# Substitutions in a minibinder against a TetR/AcrR family regulator

The target is a TetR/AcrR family transcriptional regulator from Actinomycetes.

Target sequence: MAPERPRTPYDAASLVALAADVFTRRGYDGTSISDLARAAGLTKSSIYHHVEGKEHLLRLALERALDPLFAVLDEPQAREGAALARLEHVLRRQVEVLVRELPYVTLLLRVRGNTETERWALQRRREFDAVVAGLAREAAAEGDLRSDLDAALVARLVAGMTNSVVEWYRPAGQRAERGTRPGVQHLADTVVHLALDGWRAR

Starting binder sequence: MSEAFKEVLKLISENKDKDSLVLFSMYEDMGTVLVRDKKGKYQRFVIPDSKSILDYLENSKDVKLISAEEEGGFLIAVYRIKIKKR

Predicted complex (target, then binder):
């Protein structure tokens, strides 16, 4: 006799976490409410008590990534001082958010734009990246970044490097191979140093 | 001028003494603006009259363009609110 799987008390947040994992593994289009119910150990009716449907779950999961990313831009250190210092702060905090919200950021980076919700998320991704690139151009205009590099190209490469963390980073509580789980501070420092030491003026 | 457009103008004027970014984006004719409120938090507005607000931002003495990109049908422009105006 197989033991019954314990039912965890599902609130909206835990259901959103499960949905993010399933959407990432199977693709959003390939996931039904029945698949989510099966993965959660719930009925479809129980899922509908929490959310309006799978697109609503997708929106909530994407907000779990987007909201803290945009909150970094609202921090005093992202608003005050020289643009280079603000850019450094944003890049460091972006790494910390990526690690903290890894399942949701992974989903955000994999959306395809097949639905209104996914197109909204793609627009929000580009908005965040554009604010960061705007900070970089402002730092260059202030004389703090070298003028012989294409700032748009460097910003695009830095975004790619930062986002690559979702492809290999393993959160706490998982078995980790050597070098796959640096401390968050060390990882953030490494990203900032790689991004900015070759880009600073002088 | 739409209500969203008016609200964006209000927030830009309220932030004249602060170092703030204004971001305009448009994808498949869906225009949005990000601008900080009085508490410094970015607010996102869907702008029905997106070409009109883009024209305003491009010609305004209240903001300075710092970057613009157009790629894959996606237009995005970032402005800095000017601290002082003559």
């Amino acid at each position: 006799m197989a033991p019954e799987r314990p039912r965890t008390p599902y609130d909206a947040a835990s259901l959103v976490a499960l949905a993010a994992d399933v959407f990432t593994r199977r693709g959003y289009d390939g996931t039904s409410i029945s698949d989510l119910a099966r993965a959660a150990g719930l009925t479809k009716s129980s899922i509908y008590h929490h959310v309006e449907g799978k697109e609503h779950l997708l929106r909530l999961a994407l907000e779990r990534a987007l909201d803290p990313l945009f909150a970094v831009l609202d921090e005093p250190q992202a608003r005050e001082g020289a643009a280079l210092a603000r850019l450094e702060h944003v890049l460091r905090r972006q790494v910390e958010v990526l690690v903290r919200e890894l399942p949701y950021v992974t989903l955000l980076l994999r959306v395809r734009g097949n639905t209104e919700t996914e197109r909204w998320a793609l627009q929000r991704r580009r908005e965040f990246d554009a604010v960061v690139a705007g900070l970089a151009r402002e730092a260059a205009a202030e004389g703090d970044l070298r003028s012989d590099l294409d700032a748009a190209l460097v910003a695009r490469l830095v975004a790619g490097m930062t986002n690559s963390v979702v492809e290999w980073y393993r959160p706490a509580g998982q078995r980790a191979e050597r070098g796959t789980r640096p401390g968050v501070q060390h990882l953030a420092d490494t990203v900032v140093h790689l991004a900015l030491d070759g880009w600073r003026a002088r | 001028m739409s209500e969203a457009f008016k609200e964006v103008l209000k927030l830009i004027s309220e932030n004249k003494d602060k170092d703030s970014l204004v971001l305009f984006s448009m994808y498949e004719d869906m225009g949005t603006v990000l601008v900080r409120d009085k508490k410094g938090k970015y607010q996102r507005f869907v702008i029905p009259d997106s070409k009109s607000i883009l024209d305003y931002l491009e010609n305004s003495k209240d903001v300075k363009l710092i970057s613009a990109e157009e790629e894959g049908g996606f237009l995005i422009a970032v402005y800095r609110i000017k601290i002082k105006k003559r």

All structures and binding changes described here are computed predictions, not measurements.

## Phenylalanine in place of Arg44

True or false: with phenylalanine in place of Arg44, the binder is predicted to bind less tightly than the starting design.

Prediction: True, far less tightly. In the starting design, Arg44 forms a salt bridge with the target's Glu127, hydrogen-bonds to Gln123 and lies against Arg124 despite their like charges. Phenylalanine can make neither polar bond, and the candidate has no reliable binding pose.

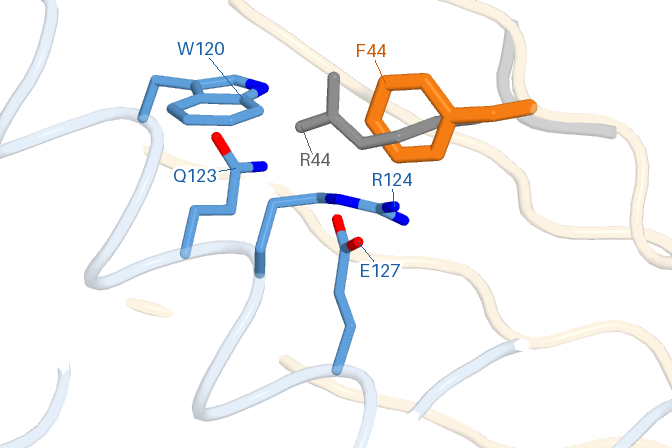
Phenylalanine in place of Arg44, laid onto the earlier pose near Trp120, Gln123, Arg124 and Glu127, with the old side chain gray, the new one orange and target residues blue. Throughout, dashed lines are the polar contacts of just the one model drawn; the text counts only contacts that most of the models share.

## Alanine in place of Glu28, leucine in place of Lys41, lysine in place of Phe74

Weaker or stronger: predicted binding with these three substitutions?

Prediction: Much weaker. The binder's Glu28 has no lasting target contact, but Lys41 rests against the target's Asp74, and Phe74 against Gln123 and Arg126. Lysine at 74 would bring a positive charge beside that arginine, though the candidate's placement is uncertain and no single substitution can be blamed.

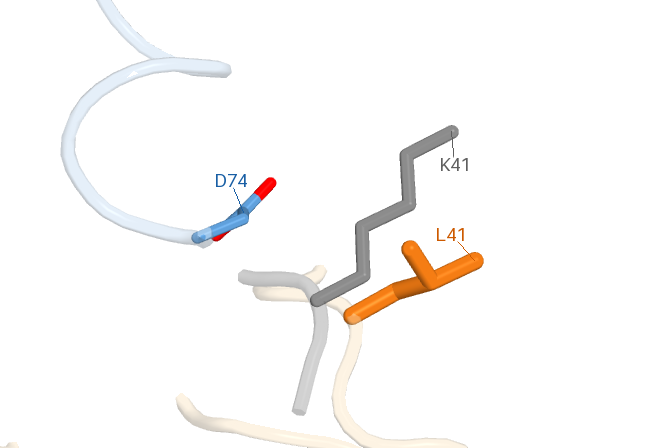
Leucine in place of Lys41, laid onto the earlier pose near the target's Asp74.

## Lysine in place of Arg44

If we put lysine in place of Arg44, do we lose predicted affinity?

Prediction: Yes, it falls sharply. No trustworthy pose emerges, even though the charge is preserved. Arginine's longer reach and broad, flat tip may matter where the target's Gln123, Arg124 and Glu127 meet.

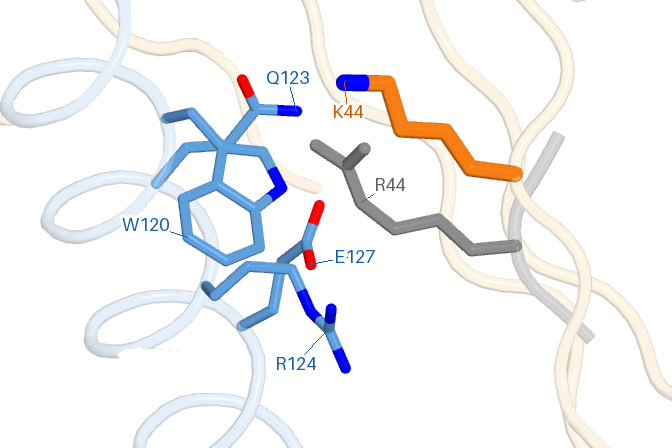
Lysine in place of Arg44, with the target's Trp120, Gln123, Arg124 and Glu127.

## Valine in place of Ile76

Does valine in place of Ile76 enhance predicted affinity over the best design so far?

Prediction: No, it is diminished. Isoleucine spans the target's Arg126 and Ala130, while the shorter valine reaches only Arg126. The binder's Leu23 also loses Ala130, which suggests that this small target residue needs sizeable neighbors to cover it.

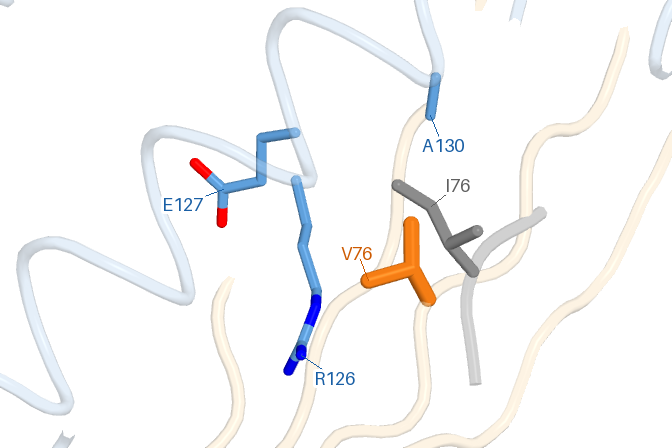
Valine in place of Ile76, with the target's Arg126, Glu127 and Ala130.

## Serine in place of Arg44

True or false: serine in place of Arg44 gives looser predicted binding than the best design so far.

Prediction: True. Serine hydrogen-bonds to the target's Arg124 but gives up the bonds to Gln123 and Glu127. The loss is milder than with lysine, so charge alone cannot account for this position's preferences.

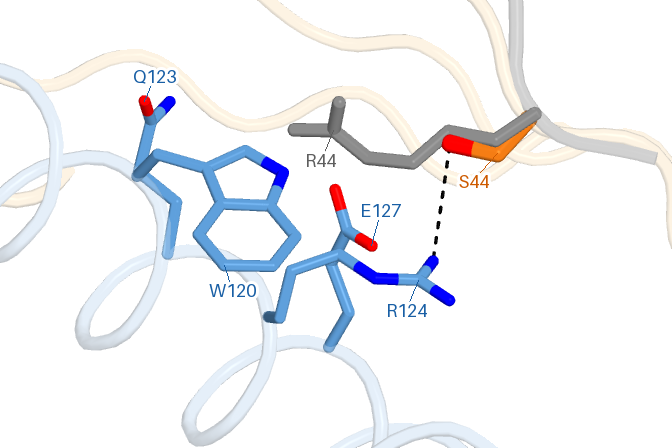
Serine in place of Arg44, with the target's Trp120, Gln123, Arg124 and Glu127.

## Glutamate in place of Phe74

Weaker or stronger: predicted binding with glutamate in place of Phe74?

Prediction: Much weaker. Glutamate might seem a natural partner for the target's Arg126, yet the candidate finds no dependable pose. The ring's broad contact with Gln123 and Arg126 is probably worth more here than an opposite charge.

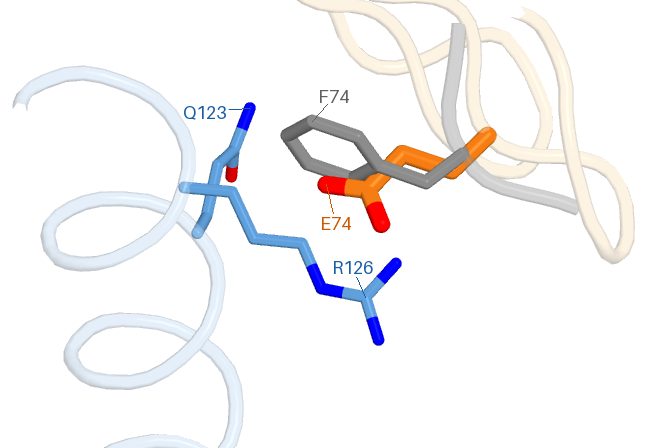
Glutamate in place of Phe74, laid onto the earlier pose near the target's Gln123 and Arg126.

## Phenylalanine in place of Leu34

If we put phenylalanine in place of Leu34, do we lose predicted affinity?

Prediction: Yes, a great deal. Leucine nestles against the target's Phe70 and Glu127. A rigid, larger ring may not fit that space, although the candidate's pose is too uncertain to show a clash.

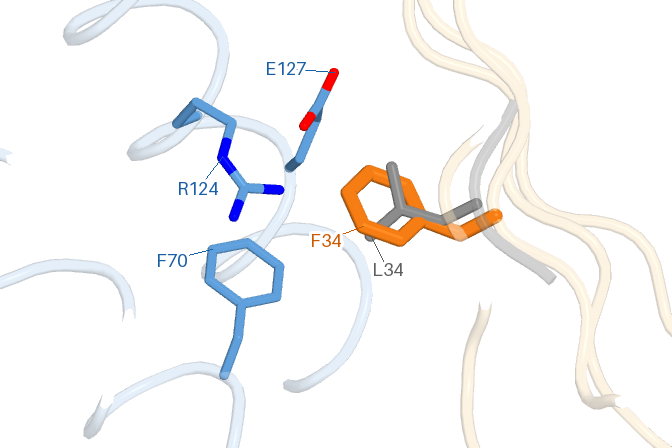
Phenylalanine in place of Leu34, with the target's Phe70, Arg124 and Glu127.

## Leucine in place of Tyr42

Does leucine in place of Tyr42 enhance predicted affinity over the best design so far?

Prediction: Yes, greatly, and this candidate becomes the best design so far. Like tyrosine, leucine touches the target's Leu73 and hydrogen-bonds through its backbone to Asp74. Elsewhere, the binder's Met30 gains a backbone hydrogen bond to Gln123, while Asp19 loses its salt bridge to Arg86. A compact hydrophobic side chain may let the strands settle better, but the contacts do not explain so large a gain.

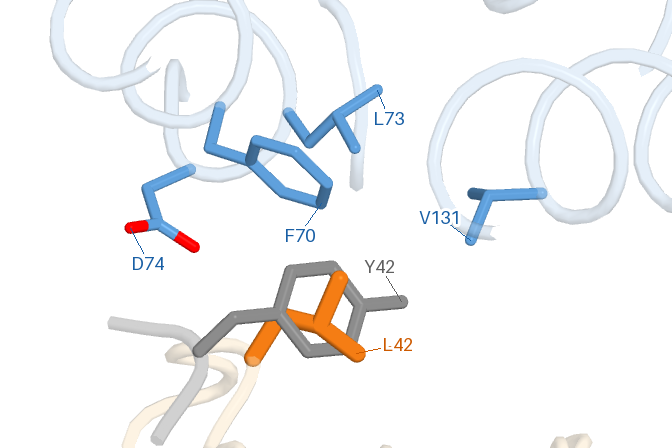
Leucine in place of Tyr42, with the target's Phe70, Leu73, Asp74 and Val131.

## Glutamate in place of Arg44

True or false: glutamate in place of Arg44 gives looser predicted binding than the best design so far.

Prediction: True, far looser. Glutamate forms salt bridges with the target's Arg59 and Arg124 but abandons Glu127, and the binder's Met30 loses its bond to Gln123. The new charge pairs apparently cannot replace the fit that arginine provides.

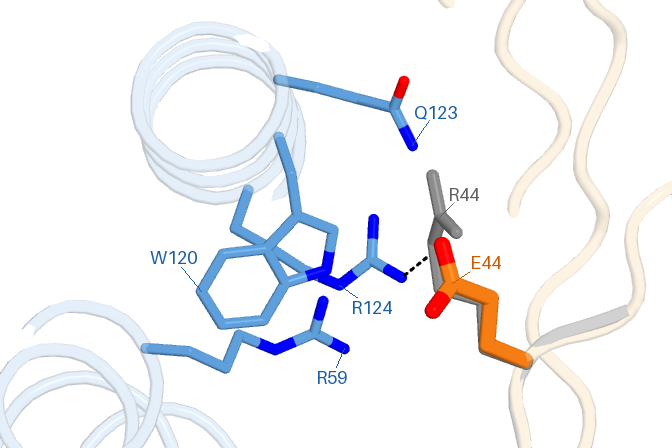
Glutamate in place of Arg44, with the old binder laid onto the new pose near the target's Arg59, Trp120, Gln123 and Arg124.

## Isoleucine in place of Leu23

Weaker or stronger: predicted binding with isoleucine in place of Leu23?

Prediction: Neither, and the substitution is set aside. Leucine contacts the target's Glu127 and Ala130, whereas isoleucine contacts Ala130 and Val131. The two similar side chains seem to cover this stretch of helix about equally well.

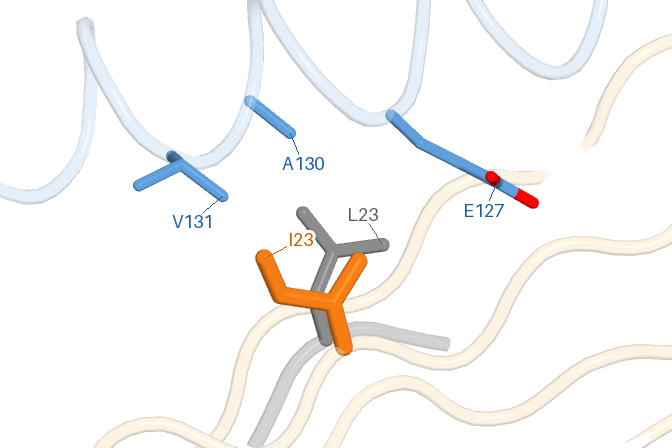
Isoleucine in place of Leu23, with the target's Glu127, Ala130 and Val131.

## Histidine in place of Leu23, tryptophan in place of Leu42, aspartate in place of Ser67

If we make these three substitutions, do we lose predicted affinity?

Prediction: Yes, it falls. Histidine shifts from the target's Glu127 toward Val131, tryptophan adds contact with Val131, and aspartate turns a hydrogen bond with Arg137 into a salt bridge. However, the binder's Met30 and Arg36 lose their hydrogen bonds to Gln123 and the Leu73 backbone. Added bulk may displace the strands, but the individual effects cannot be separated.

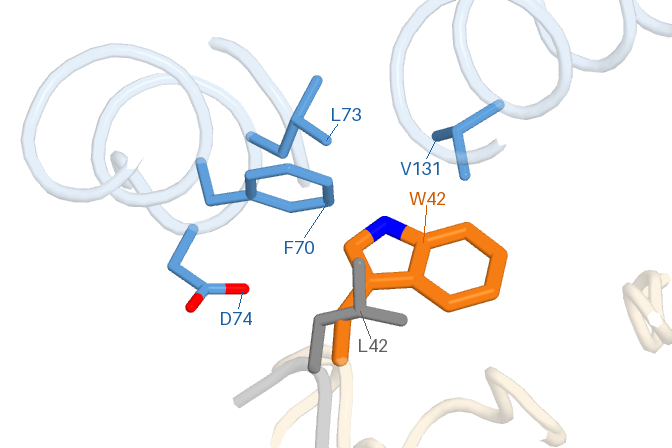
Tryptophan in place of Leu42, with the target's Phe70, Leu73, Asp74 and Val131.

## Isoleucine in place of Leu23, lysine in place of Ala68, aspartate in place of Gly72

Do these three substitutions enhance predicted affinity over the best design so far?

Prediction: Yes, and all three carry forward. Isoleucine again covers the target's Ala130 and Val131, and position 68 still has no stable target contact. Aspartate forms a salt bridge with Arg126 from a loop position where glycine made no lasting contact. Since isoleucine alone changes little, that bridge is a plausible contributor, though it is never tested separately.

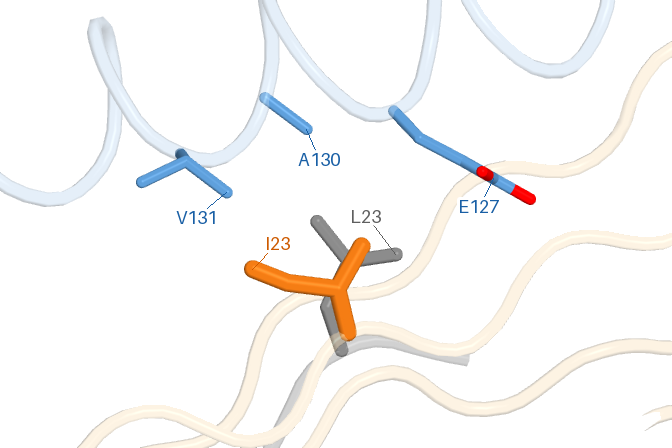
Isoleucine in place of Leu23, with the target's Glu127, Ala130 and Val131.

## Alanine in place of Thr32

True or false: alanine in place of Thr32 gives looser predicted binding than the best design so far.

Prediction: False; it binds more tightly and becomes the best design so far. Threonine hydrogen-bonds to the target's Glu127, while alanine only grazes Gln123 and Glu127. Meanwhile, the binder's Ser25 settles against Glu127, Lys41 meets Asp74, and Arg80 forms a salt bridge with Glu138. The smaller side chain may allow a closer fit that outweighs the lost bond.

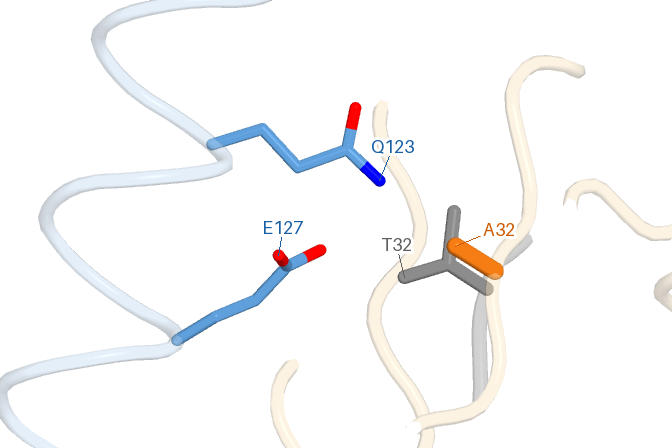
Alanine in place of Thr32, with the target's Gln123 and Glu127.

## Lysine in place of Arg44, alongside Ala32

Weaker or stronger: predicted binding with lysine in place of Arg44 in this newer design?

Prediction: Much weaker. Lysine now keeps arginine's salt bridge to the target's Glu127 and its contact with Arg124. The contacts therefore do not explain the loss, though it agrees with the earlier lysine candidate.

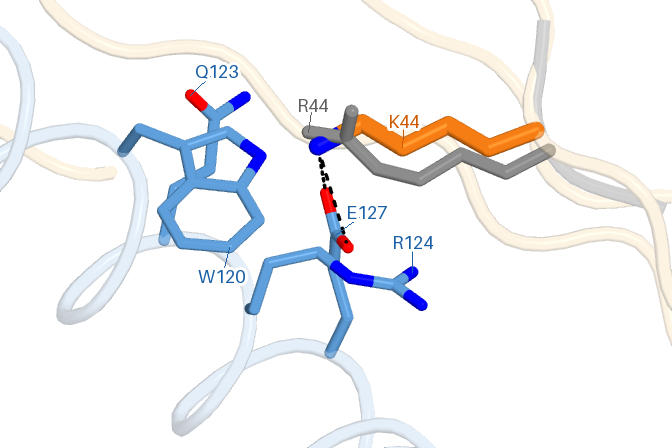
Lysine in place of Arg44, with the target's Trp120, Gln123, Arg124 and Glu127.

## Histidine in place of Lys18, alanine in place of Leu42, aspartate in place of Glu69

If we make these three substitutions, do we lose predicted affinity?

Prediction: Yes, it falls. Position 18 has no consistent target contact either way, and alanine keeps the backbone hydrogen bond to the target's Asp74. The shorter aspartate loses Glu69's salt bridge to Arg137, and the binder's Lys41 slips away from Asp74. Shortening either 42 or 69 could be responsible.

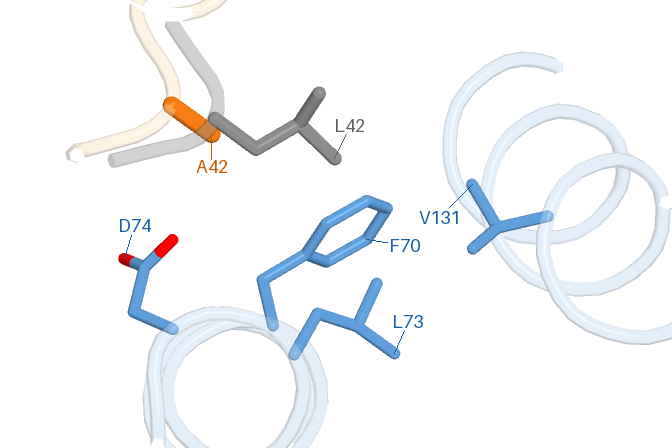
Alanine in place of Leu42, with the target's Phe70, Leu73, Asp74 and Val131.

## Aspartate in place of Glu71

Does aspartate in place of Glu71 enhance predicted affinity over the best design so far?

Prediction: No, it is comparable, and Glu71 stays. Glutamate pairs with the target's Arg126 and Arg156, while aspartate keeps only Arg126. The Arg156 bridge may be dispensable, or a new one between the binder's Glu28 and the target's Arg119 may compensate.

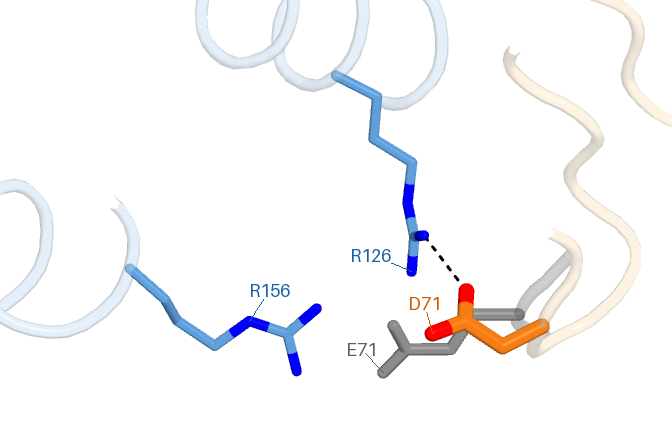
Aspartate in place of Glu71, with the target's Arg126 and Arg156.

## Leucine in place of Lys41, proline in place of Leu42, phenylalanine in place of Ile66

True or false: these three substitutions give looser predicted binding than the best design so far.

Prediction: True, far looser. Phenylalanine gains contact with the target's Gly134, Leu135 and Glu138, where isoleucine only brushes Arg137. But leucine at 41 loses the target's Asp74, and proline, which lacks an amide hydrogen, loses the backbone bond to it. Releasing Asp74 is a likely cause, though no substitution is isolated.

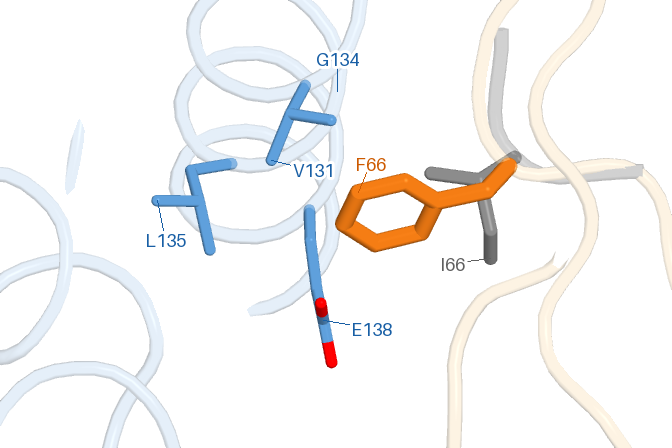
Phenylalanine in place of Ile66, with the old binder laid onto the new pose near the target's Val131, Gly134, Leu135 and Glu138.

## The final design

The overall best carries Ile23, Ala32, Leu42, Lys68 and Asp72. Its modelled interface is confident, and it is predicted to bind far more tightly than the starting design.

Final sequence: MSEAFKEVLKLISENKDKDSLVIFSMYEDMGAVLVRDKKGKLQRFVIPDSKSILDYLENSKDVKLISKEEEDGFLIAVYRIKIKKR

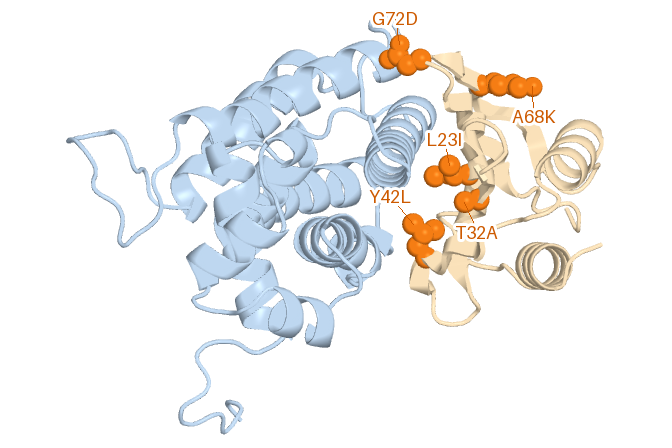
The whole final complex, with the target pale blue, the binder pale orange and the side chains that differ from the start as orange spheres.

## What this target wants from a binder

The predictions favor binder strands lying across the target's helical face from Arg119 to Glu138, with a further hold at Leu73 and Asp74. On the binder, they favor arginine at 44 beside the target's Glu127, phenylalanine at 74 against Gln123 and Arg126, isoleucine at 76 and leucine at 34. Position 23 accepts leucine or isoleucine, and 32 does better with alanine than threonine. Leucine is the preferred residue at 42, whose backbone joins Arg36 and Lys41 in holding the target's Asp74. Acidic side chains at binder positions 69, 71 and 72 complement the target's Arg137, Arg156 and Arg126, although their separate contributions are uncertain.

The predictions argue against replacing Arg44, even with lysine, and against charging position 74, enlarging 34 or shortening 76. Proline at 42 is also suspect. A new salt bridge is not enough to justify a substitution that disturbs the surrounding fit.